Researcher: The target is a glutaredoxin from Nitrospinota: MKSISLIYSSSCPNYKPTRQMLEEIGLAFIEINQDDLHEGCFGKNFSSPTVLVDNDIVIFGGETDSSEGACTTNLPDNEELRNLLSGLT

The starting binder is a 94-residue minibinder: NRERDEKQLIIARLFRRLGDLKLFYEYLGFAWNTALEYVKKTGKSKSEAMKFYDKLVAISADMVEKNPGKDAKKLLKEMIEAVKKAYKEEVAAN

Here is the predicted structure of the unmutated complex.
Amino acid sequence: MKSISLIYSSSCPNYKPTRQMLEEIGLAFIEINQDDLHEGCFGKNFSSPTVLVDNDIVIFGGETDSSEGACTTNLPDNEELRNLLSGLT
Amino acid sequence: NRERDEKQLIIARLFRRLGDLKLFYEYLGFAWNTALEYVKKTGKSKSEAMKFYDKLVAISADMVEKNPGKDAKKLLKEMIEAVKKAYKEEVAAN
Repeated sequence: MKSISLIYSSSCPNYKPTRQMLEEIGLAFIEINQDDLHEGCFGKNFSSPTVLVDNDIVIFGGETDSSEGACTTNLPDNEELRNLLSGLT
Repeated sequence: NRERDEKQLIIARLFRRLGDLKLFYEYLGFAWNTALEYVKKTGKSKSEAMKFYDKLVAISADMVEKNPGKDAKKLLKEMIEAVKKAYKEEVAAN
């Protein structure tokens, strides 16, 4: 079974709509708070939120050019997210 | 760092096989804490901790890549022991 990871920073609360959408779709996912990750750890410098499949495939978000974590700006709506994840349902 | 992220993704393959991707992050934390203990023990800097972390990540990734058919729980135990052995050797060398 493929797994979904929601990577976020509490300084960018715009992850909350994404979390709600994942819950509404009914897909199991894990939450990774970037604030708990050490420097150099996978995902530490991703934009918030980032959604990954199998910690590998970026559905949206991902690494930024910024030296600081950035808030993800072009968040998918419910229909876009369902389409991006349709192979997992 | 792209190279580090690529090796960490190789390690993640093991935890995908175990069905426990949260444990992947715990494993990386274990490796980082090992690197912190190394610099604490030897009086070295934080930049040396990152260098040793990269070595531990490389050892771990190599073990995952070279053992695709090995039982995942057994391999994880061996990787933990390899990290502990690398720590002892690094301290002894410095």

Where do they meet?

Modeller: Three binder helices face the target's H38 to F42 stretch, the loop carrying D54 and N55, and the strand residue I32, with E63 nearby. Every structure and every effect on binding here is computed rather than measured. Each trial is compared with the parent, the best design so far.

Researcher: Trial 1 is L9→R. The binder's L9, in helix 1, packs on the target's F42. Should we expect an improvement?

Modeller: Yes, one is predicted, and this becomes the parent. R9 still lies against F42 and adds a salt bridge and a backbone hydrogen bond to the target's D56. Arginine probably suits the spot because its long stem covers the ring while its charged tip reaches the acid.

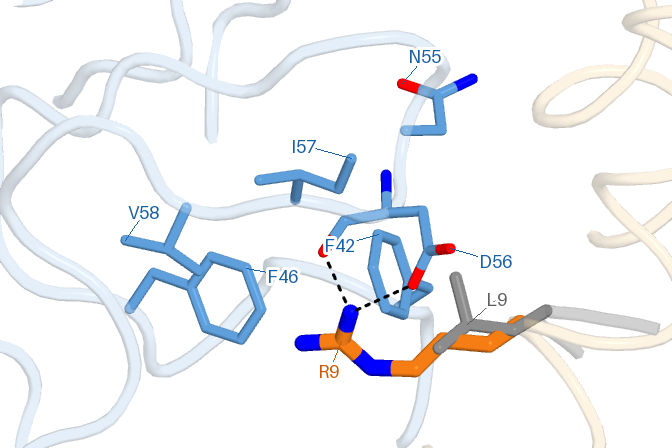
L9→R near the target's F42 and D56, with the old side chain gray, the new one orange and target residues blue. Dashes in these pictures mark polar contacts in a single prediction; the text goes by what most predictions agree on, which may be fewer bonds.

Researcher: Trial 2 is D5→R + R16→T, both in helix 1. D5 touches the target's F42 and sits near the like-charged E63, while R16 forms a salt bridge with its D54. Can I order this without losing binding?

Modeller: Yes, predicted binding holds about steady, so the parent stays. R5 pairs with E63 and touches N45, while T16 keeps contact with D54 without the charge pairing. A gain and a loss may cancel.

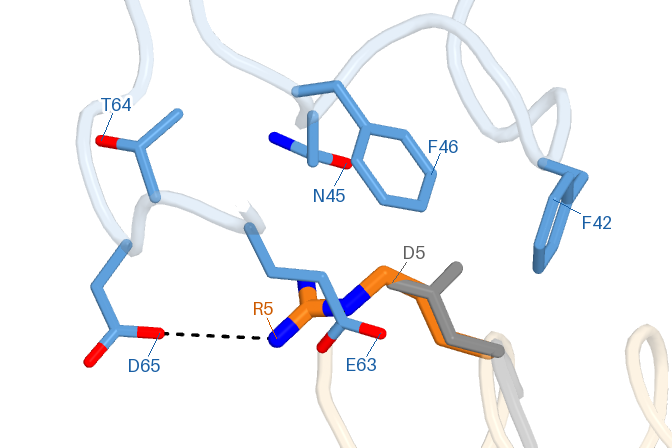
D5→R near the target's F42, N45 and E63.

Researcher: Trial 3 is R9→H + L21→F. R9 bridges to the target's D56, and L21, in helix 2, rests on its S3, D54 and N55. Would the binder hold on more firmly?

Modeller: No, about as firmly in the model, so neither swap is kept. H9 touches F42 and D56 without the salt bridge, and F21 has the same neighbours as leucine. The bridge seems dispensable, at least in this pairing.

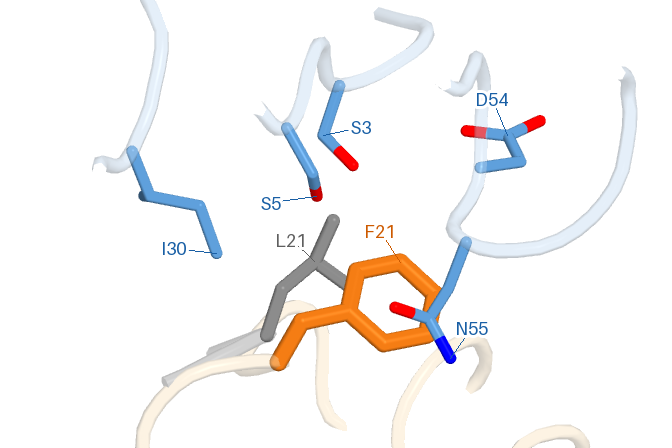
L21→F near the target's S3, D54 and N55.

Researcher: Trial 4, R16→N + L21→I, changes two binder residues that contact the target's D54. Is complex formation favoured?

Modeller: It is predicted to be strongly disfavoured, with no reliable placement of the binder. Asparagine gives up the charge and isoleucine branches close to the helix backbone, but I can't separate their effects.

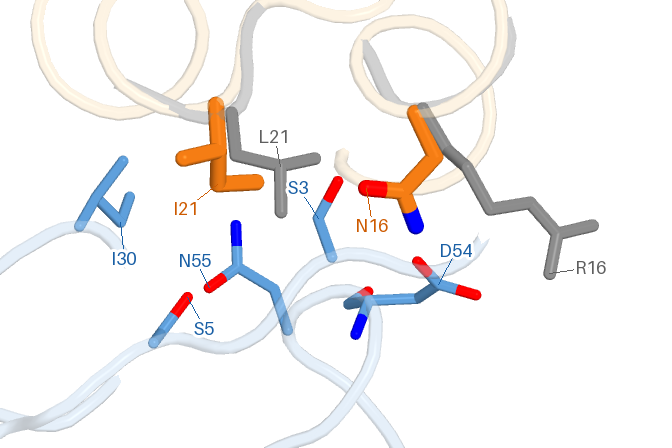
R16→N + L21→I laid onto the parent's pose, near the target's S3, D54 and N55.

Researcher: Trial 5 is Y25→F + Y53→L. Y25, in helix 2, packs on the target's I32, F42 and N55 and hydrogen-bonds to N55. Y53, in helix 3, lies against its H38. Should the binder improve?

Modeller: No, expect a large decline, and the binding geometry becomes uncertain. Position 25 loses its hydroxyl and position 53 its whole aromatic ring. Either could matter.

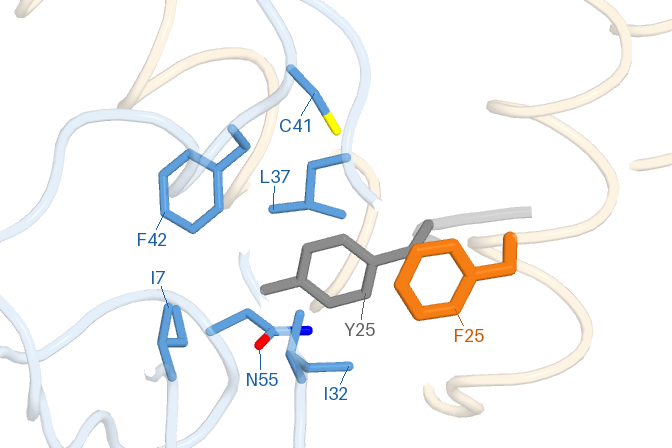
Y25→F laid onto the parent's pose, near the target's I32, F42 and N55.

Researcher: Trial 6 is K22→M alone. K22, in helix 2, only grazes the target's I30, E31 and I32. Is it safe to order?

Modeller: No, predicted binding drops sharply, and the model finds no convincing complex. Such light contacts don't explain that. The lysine's charge may help near the acidic E31, but that is a guess.

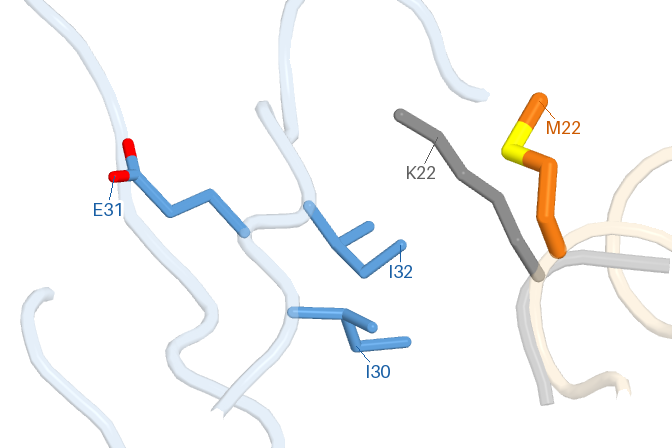
K22→M laid onto the parent's pose, near the target's I30, E31 and I32.

Researcher: Trial 7, R9→S + R16→K, replaces the arginines that pair with the target's D56 and D54. Would the grip be firmer?

Modeller: No, it is predicted to be far weaker, without a dependable pose. Lysine keeps the charge, whereas serine is probably too short to cover F42. I suspect the serine, though neither swap is isolated.

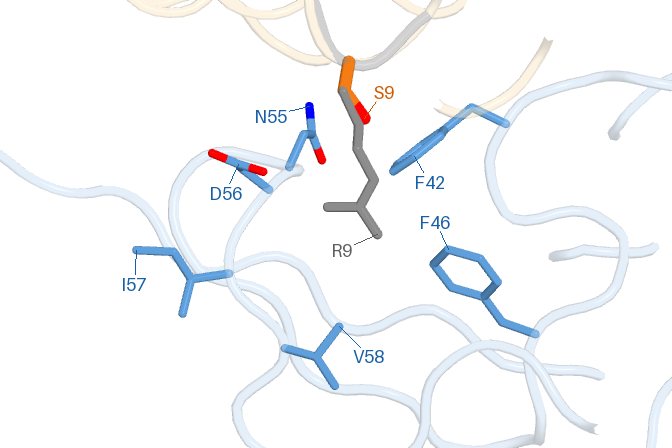
R9→S laid onto the parent's pose, near the target's F42 and D56.

Researcher: Trial 8 is L21→T alone, at the leucine resting on the target's S3, D54 and N55. Does it favour or disfavour the complex?

Modeller: Neither, by prediction, so the parent stays. T21 gives up that packing and has a backbone hydrogen bond with N55. This fairly polar patch apparently doesn't require a large hydrophobic side chain.

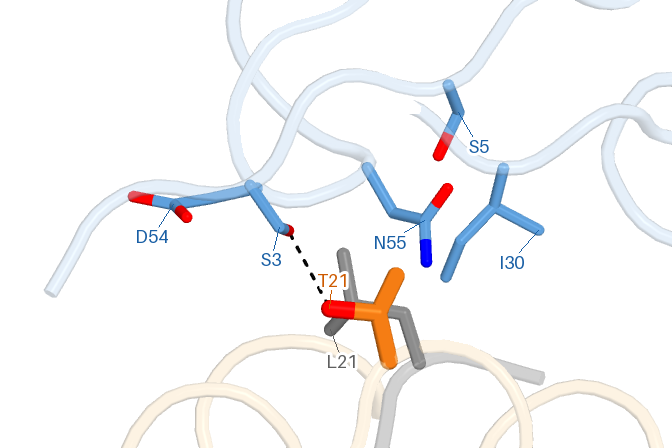
L21→T near the target's S3, D54 and N55.

Researcher: Trial 9 is L21→T + W32→I. It adds a change at W32, in helix 2, which packs on the target's H38. Should we expect better binding?

Modeller: No, expect much worse, with the binder's position unresolved. Since L21→T alone is neutral on this parent, W32→I is the likely cause. Isoleucine cannot offer the histidine a broad, flat ring.

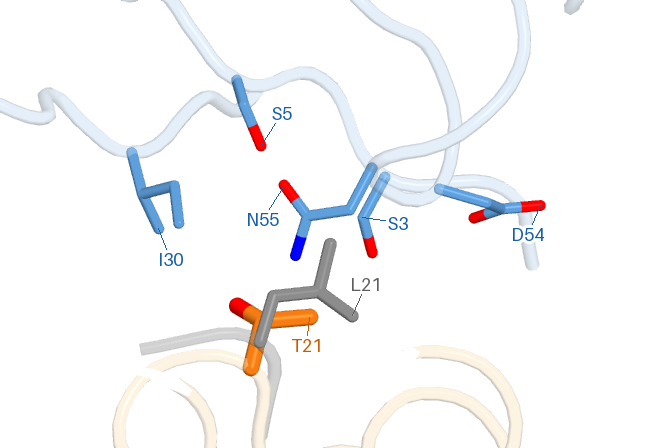
L21→T laid onto the parent's pose, near the target's S3, D54 and N55.

Researcher: Trial 10 is R16→E + Y25→T. R16 pairs with the target's D54, and Y25 spans its I32, F42 and N55. Can I order it and keep binding?

Modeller: No, binding is expected to fall steeply, and no trustworthy pose emerges. Glutamate would put like charge beside D54, and threonine would leave much of the tyrosine's space empty. Both are plausible liabilities.

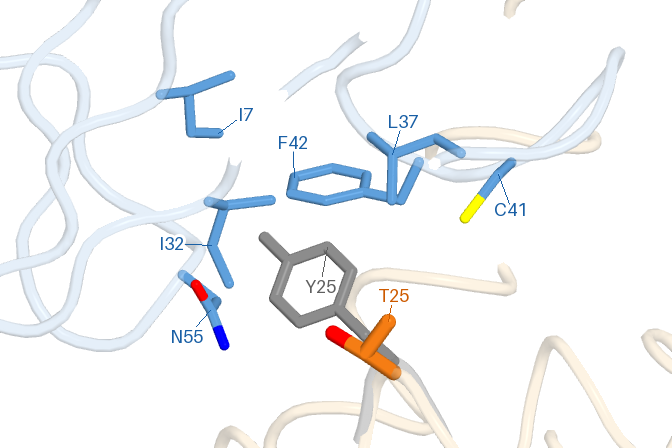
Y25→T laid onto the parent's pose, near the target's I32, F42 and N55.

Researcher: Trial 11 is A12→L + W32→Y. A12, in helix 1, just brushes the target's N55, and W32 covers its H38. Would the binder hold more tightly?

Modeller: No, less tightly in the prediction. L12 packs on N55 and Y32 still meets H38. The binder's R9 gains a salt bridge to E63 but loses its backbone bond to D56, and its F24 leaves N55. The leucine may crowd that loop, though the tyrosine could contribute.

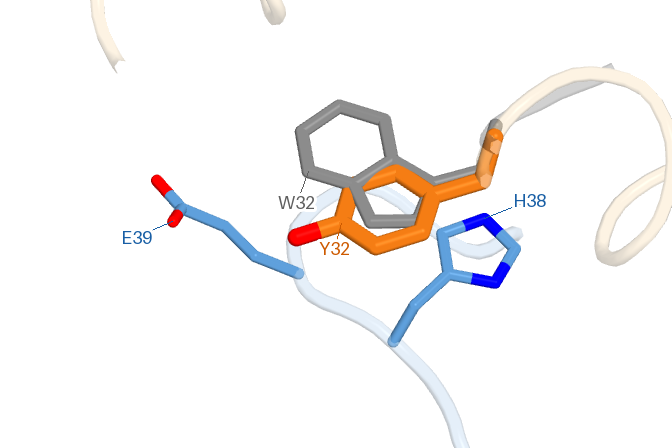
W32→Y near the target's H38 and E39.

Researcher: Trial 12 is R9→G + Y53→W. R9 contacts the target's F42 and D56, and Y53 its H38. Is the complex favoured?

Modeller: It is heavily disfavoured in the model, which cannot settle on a pose. Glycine removes the side chain against F42 and tends to loosen helices, while tryptophan may be too bulky. The blame can't be assigned.

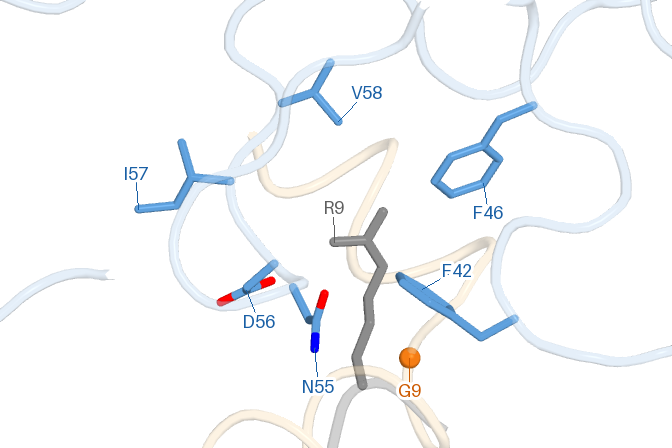
R9→G laid onto the parent's pose, near the target's F42 and D56.

Researcher: Trial 13 is D5→W + R9→M. Both old residues touch the target's F42, with D5 near E63 and R9 bridging to D56. Should this improve things?

Modeller: No, a large decline is predicted. Yet W5 packs on G40, C41, F42, N45 and E63 and hydrogen-bonds to E63, while M9 touches F42 and D56. The D56 salt bridge goes, but trial 3 tolerates that, so the contacts don't explain the size of the drop.

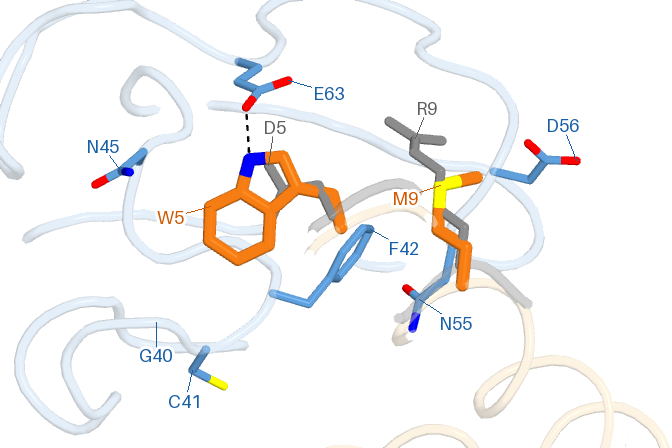
D5→W + R9→M near the target's F42, N45, D56 and E63.

Researcher: Trial 14 is R16→T + L28→Q. R16 pairs with the target's D54. L28, in helix 2, packs on its C41 and has a backbone hydrogen bond with H38. Can I order this without worry?

Modeller: Yes, predicted binding improves, and both swaps enter the parent. T16 stays against D54. Q28 packs on C41 and F42 and hydrogen-bonds to the F42 backbone, a bond the binder's Q8 gives up. Glutamine's amide plausibly suits that exposed backbone, though neither swap is tested alone.

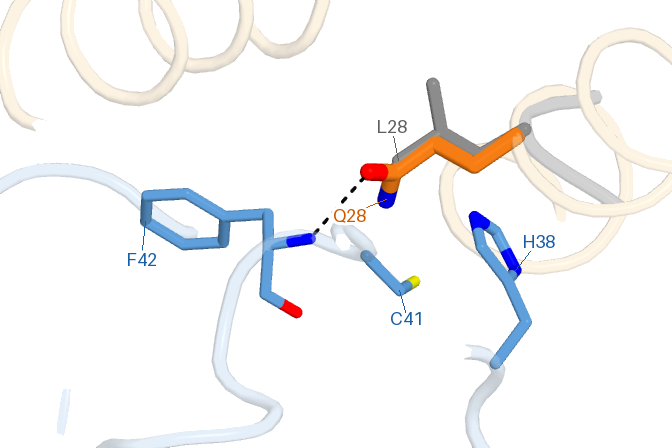
L28→Q near the target's H38, C41 and F42.

Researcher: Trial 15 is Q8→N + Y25→R. Q8, in helix 1, packs on the target's F42 and bonds to its G40 backbone. Y25 still contacts I32, F42 and N55. Would the hold be firmer?

Modeller: No, the computed hold is far weaker, with no credible docking. Asparagine may fall short of G40, and arginine would bring charge into a partly hydrophobic patch.

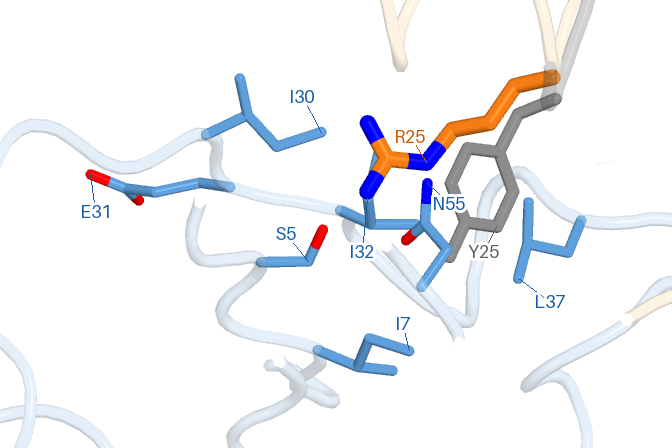
Y25→R laid onto the parent's pose, near the target's I32, L37 and N55.

Researcher: Trial 16 is Y53→A alone, at the tyrosine lying against the target's H38. Does it favour the complex?

Modeller: No, the complex is predicted to be strongly disfavoured, and the pose becomes unreliable. This single swap shows that the model depends on Y53, probably for packing against H38, perhaps also for supporting the binder's fold.

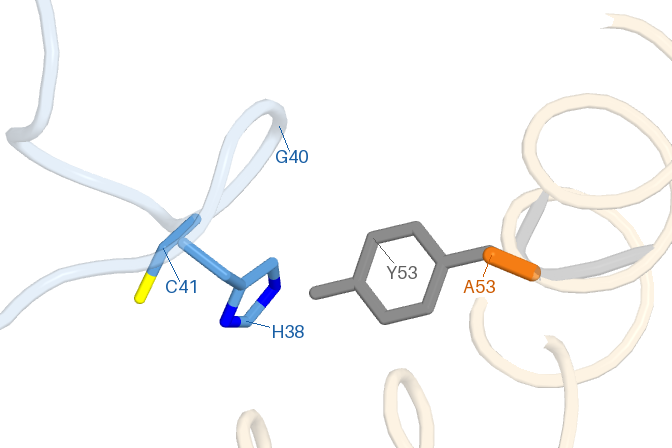
Y53→A laid onto the parent's pose, near the target's H38, G40 and C41.

Researcher: Trial 17 is L21→T + G29→E. L21 now touches the target's S3, I30 and D54, with a backbone bond to N55. G29, in helix 2, scarcely reaches its H38. Should we expect a gain?

Modeller: No, expect a large loss. T21 hydrogen-bonds to S3 and keeps the N55 bond, and E29 remains at the fringe of H38, so the contacts offer little explanation. L21→T is neutral on the earlier parent, which casts suspicion on the glutamate's added bulk and charge.

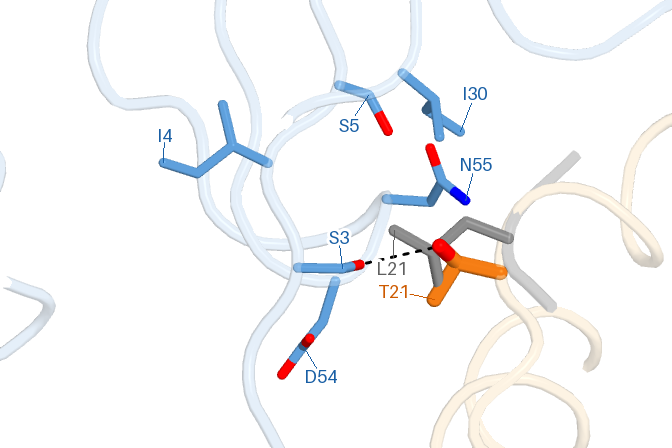
L21→T near the target's S3, I30 and N55.

Researcher: Trial 18 is D5→R + L21→T. D5 sits near the target's E63, and L21 lies among its S3, I30, D54 and N55. Is binding safe if I order it?

Modeller: Yes, it is predicted to improve, and this becomes the parent. R5 packs on N45 and forms a salt bridge with E63, probably turning repulsion into attraction. T21 hydrogen-bonds to S3 and N55 and packs on I30. The binder's Y25 shifts from F42 and N55 to L37 and C41. Both swaps appear in earlier neutral trials, so the benefit may depend on their pairing or on this parent.

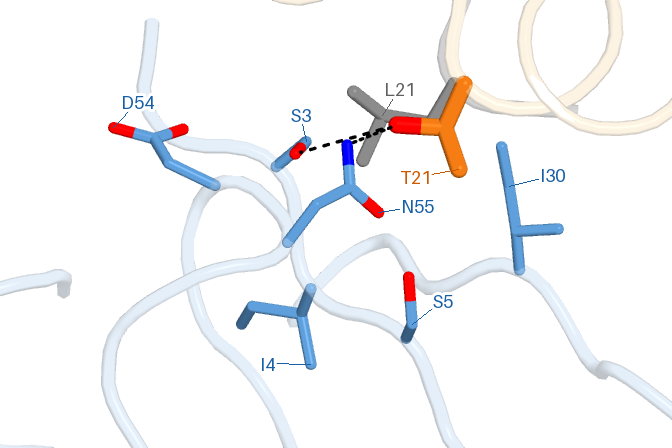
L21→T near the target's S3, I30 and N55.

Researcher: Trial 19 is R4→M + W32→Y. R4, in helix 1, packs on the target's G40, and W32 on its H38. Would the binder hold more firmly?

Modeller: No, about as firmly by prediction, so the parent stays. M4 only skims G40, while Y32 keeps the H38 contact. Another aromatic ring seems acceptable there, which points towards A12→L in trial 11, although the parents differ.

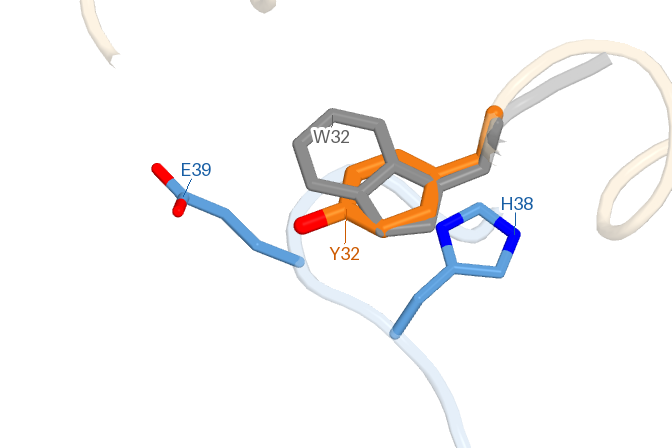
W32→Y near the target's H38 and E39.

Researcher: Which design is best overall?

Modeller: The one from trial 18, carrying D5→R + L9→R + R16→T + L21→T + L28→Q. It is predicted to bind far better than the start, with a confidently modelled interface. Its sequence is: NRERREKQRIIARLFTRLGDTKLFYEYQGFAWNTALEYVKKTGKSKSEAMKFYDKLVAISADMVEKNPGKDAKKLLKEMIEAVKKAYKEEVAAN

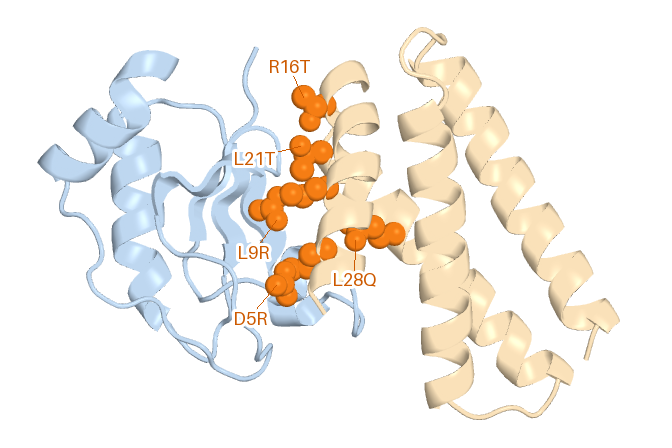
The final complex, with the target pale blue, the binder pale orange and side chains that differ from the start as orange spheres.

Researcher: What does this target want from a binder?

Modeller: The predictions favour aromatic rings at binder positions 32 and 53, against the target's H38, and keeping Y25 against I32, although Y25 is only ever changed alongside another residue. They favour arginines at 5 and 9, facing the acidic E63 and D56, with position 9 large enough to cover F42. Glutamines at 8 and 28 suit the backbone of G40 and F42, and threonines at 16 and 21 supply hydrogen bonds around the D54 loop and S3.

They argue against removing either ring beside H38 or replacing K22 with methionine. On weaker evidence from paired swaps, avoid tiny residues at 9, acids at 16 or 29, extra bulk at 12, and tryptophan at 5 with methionine at 9.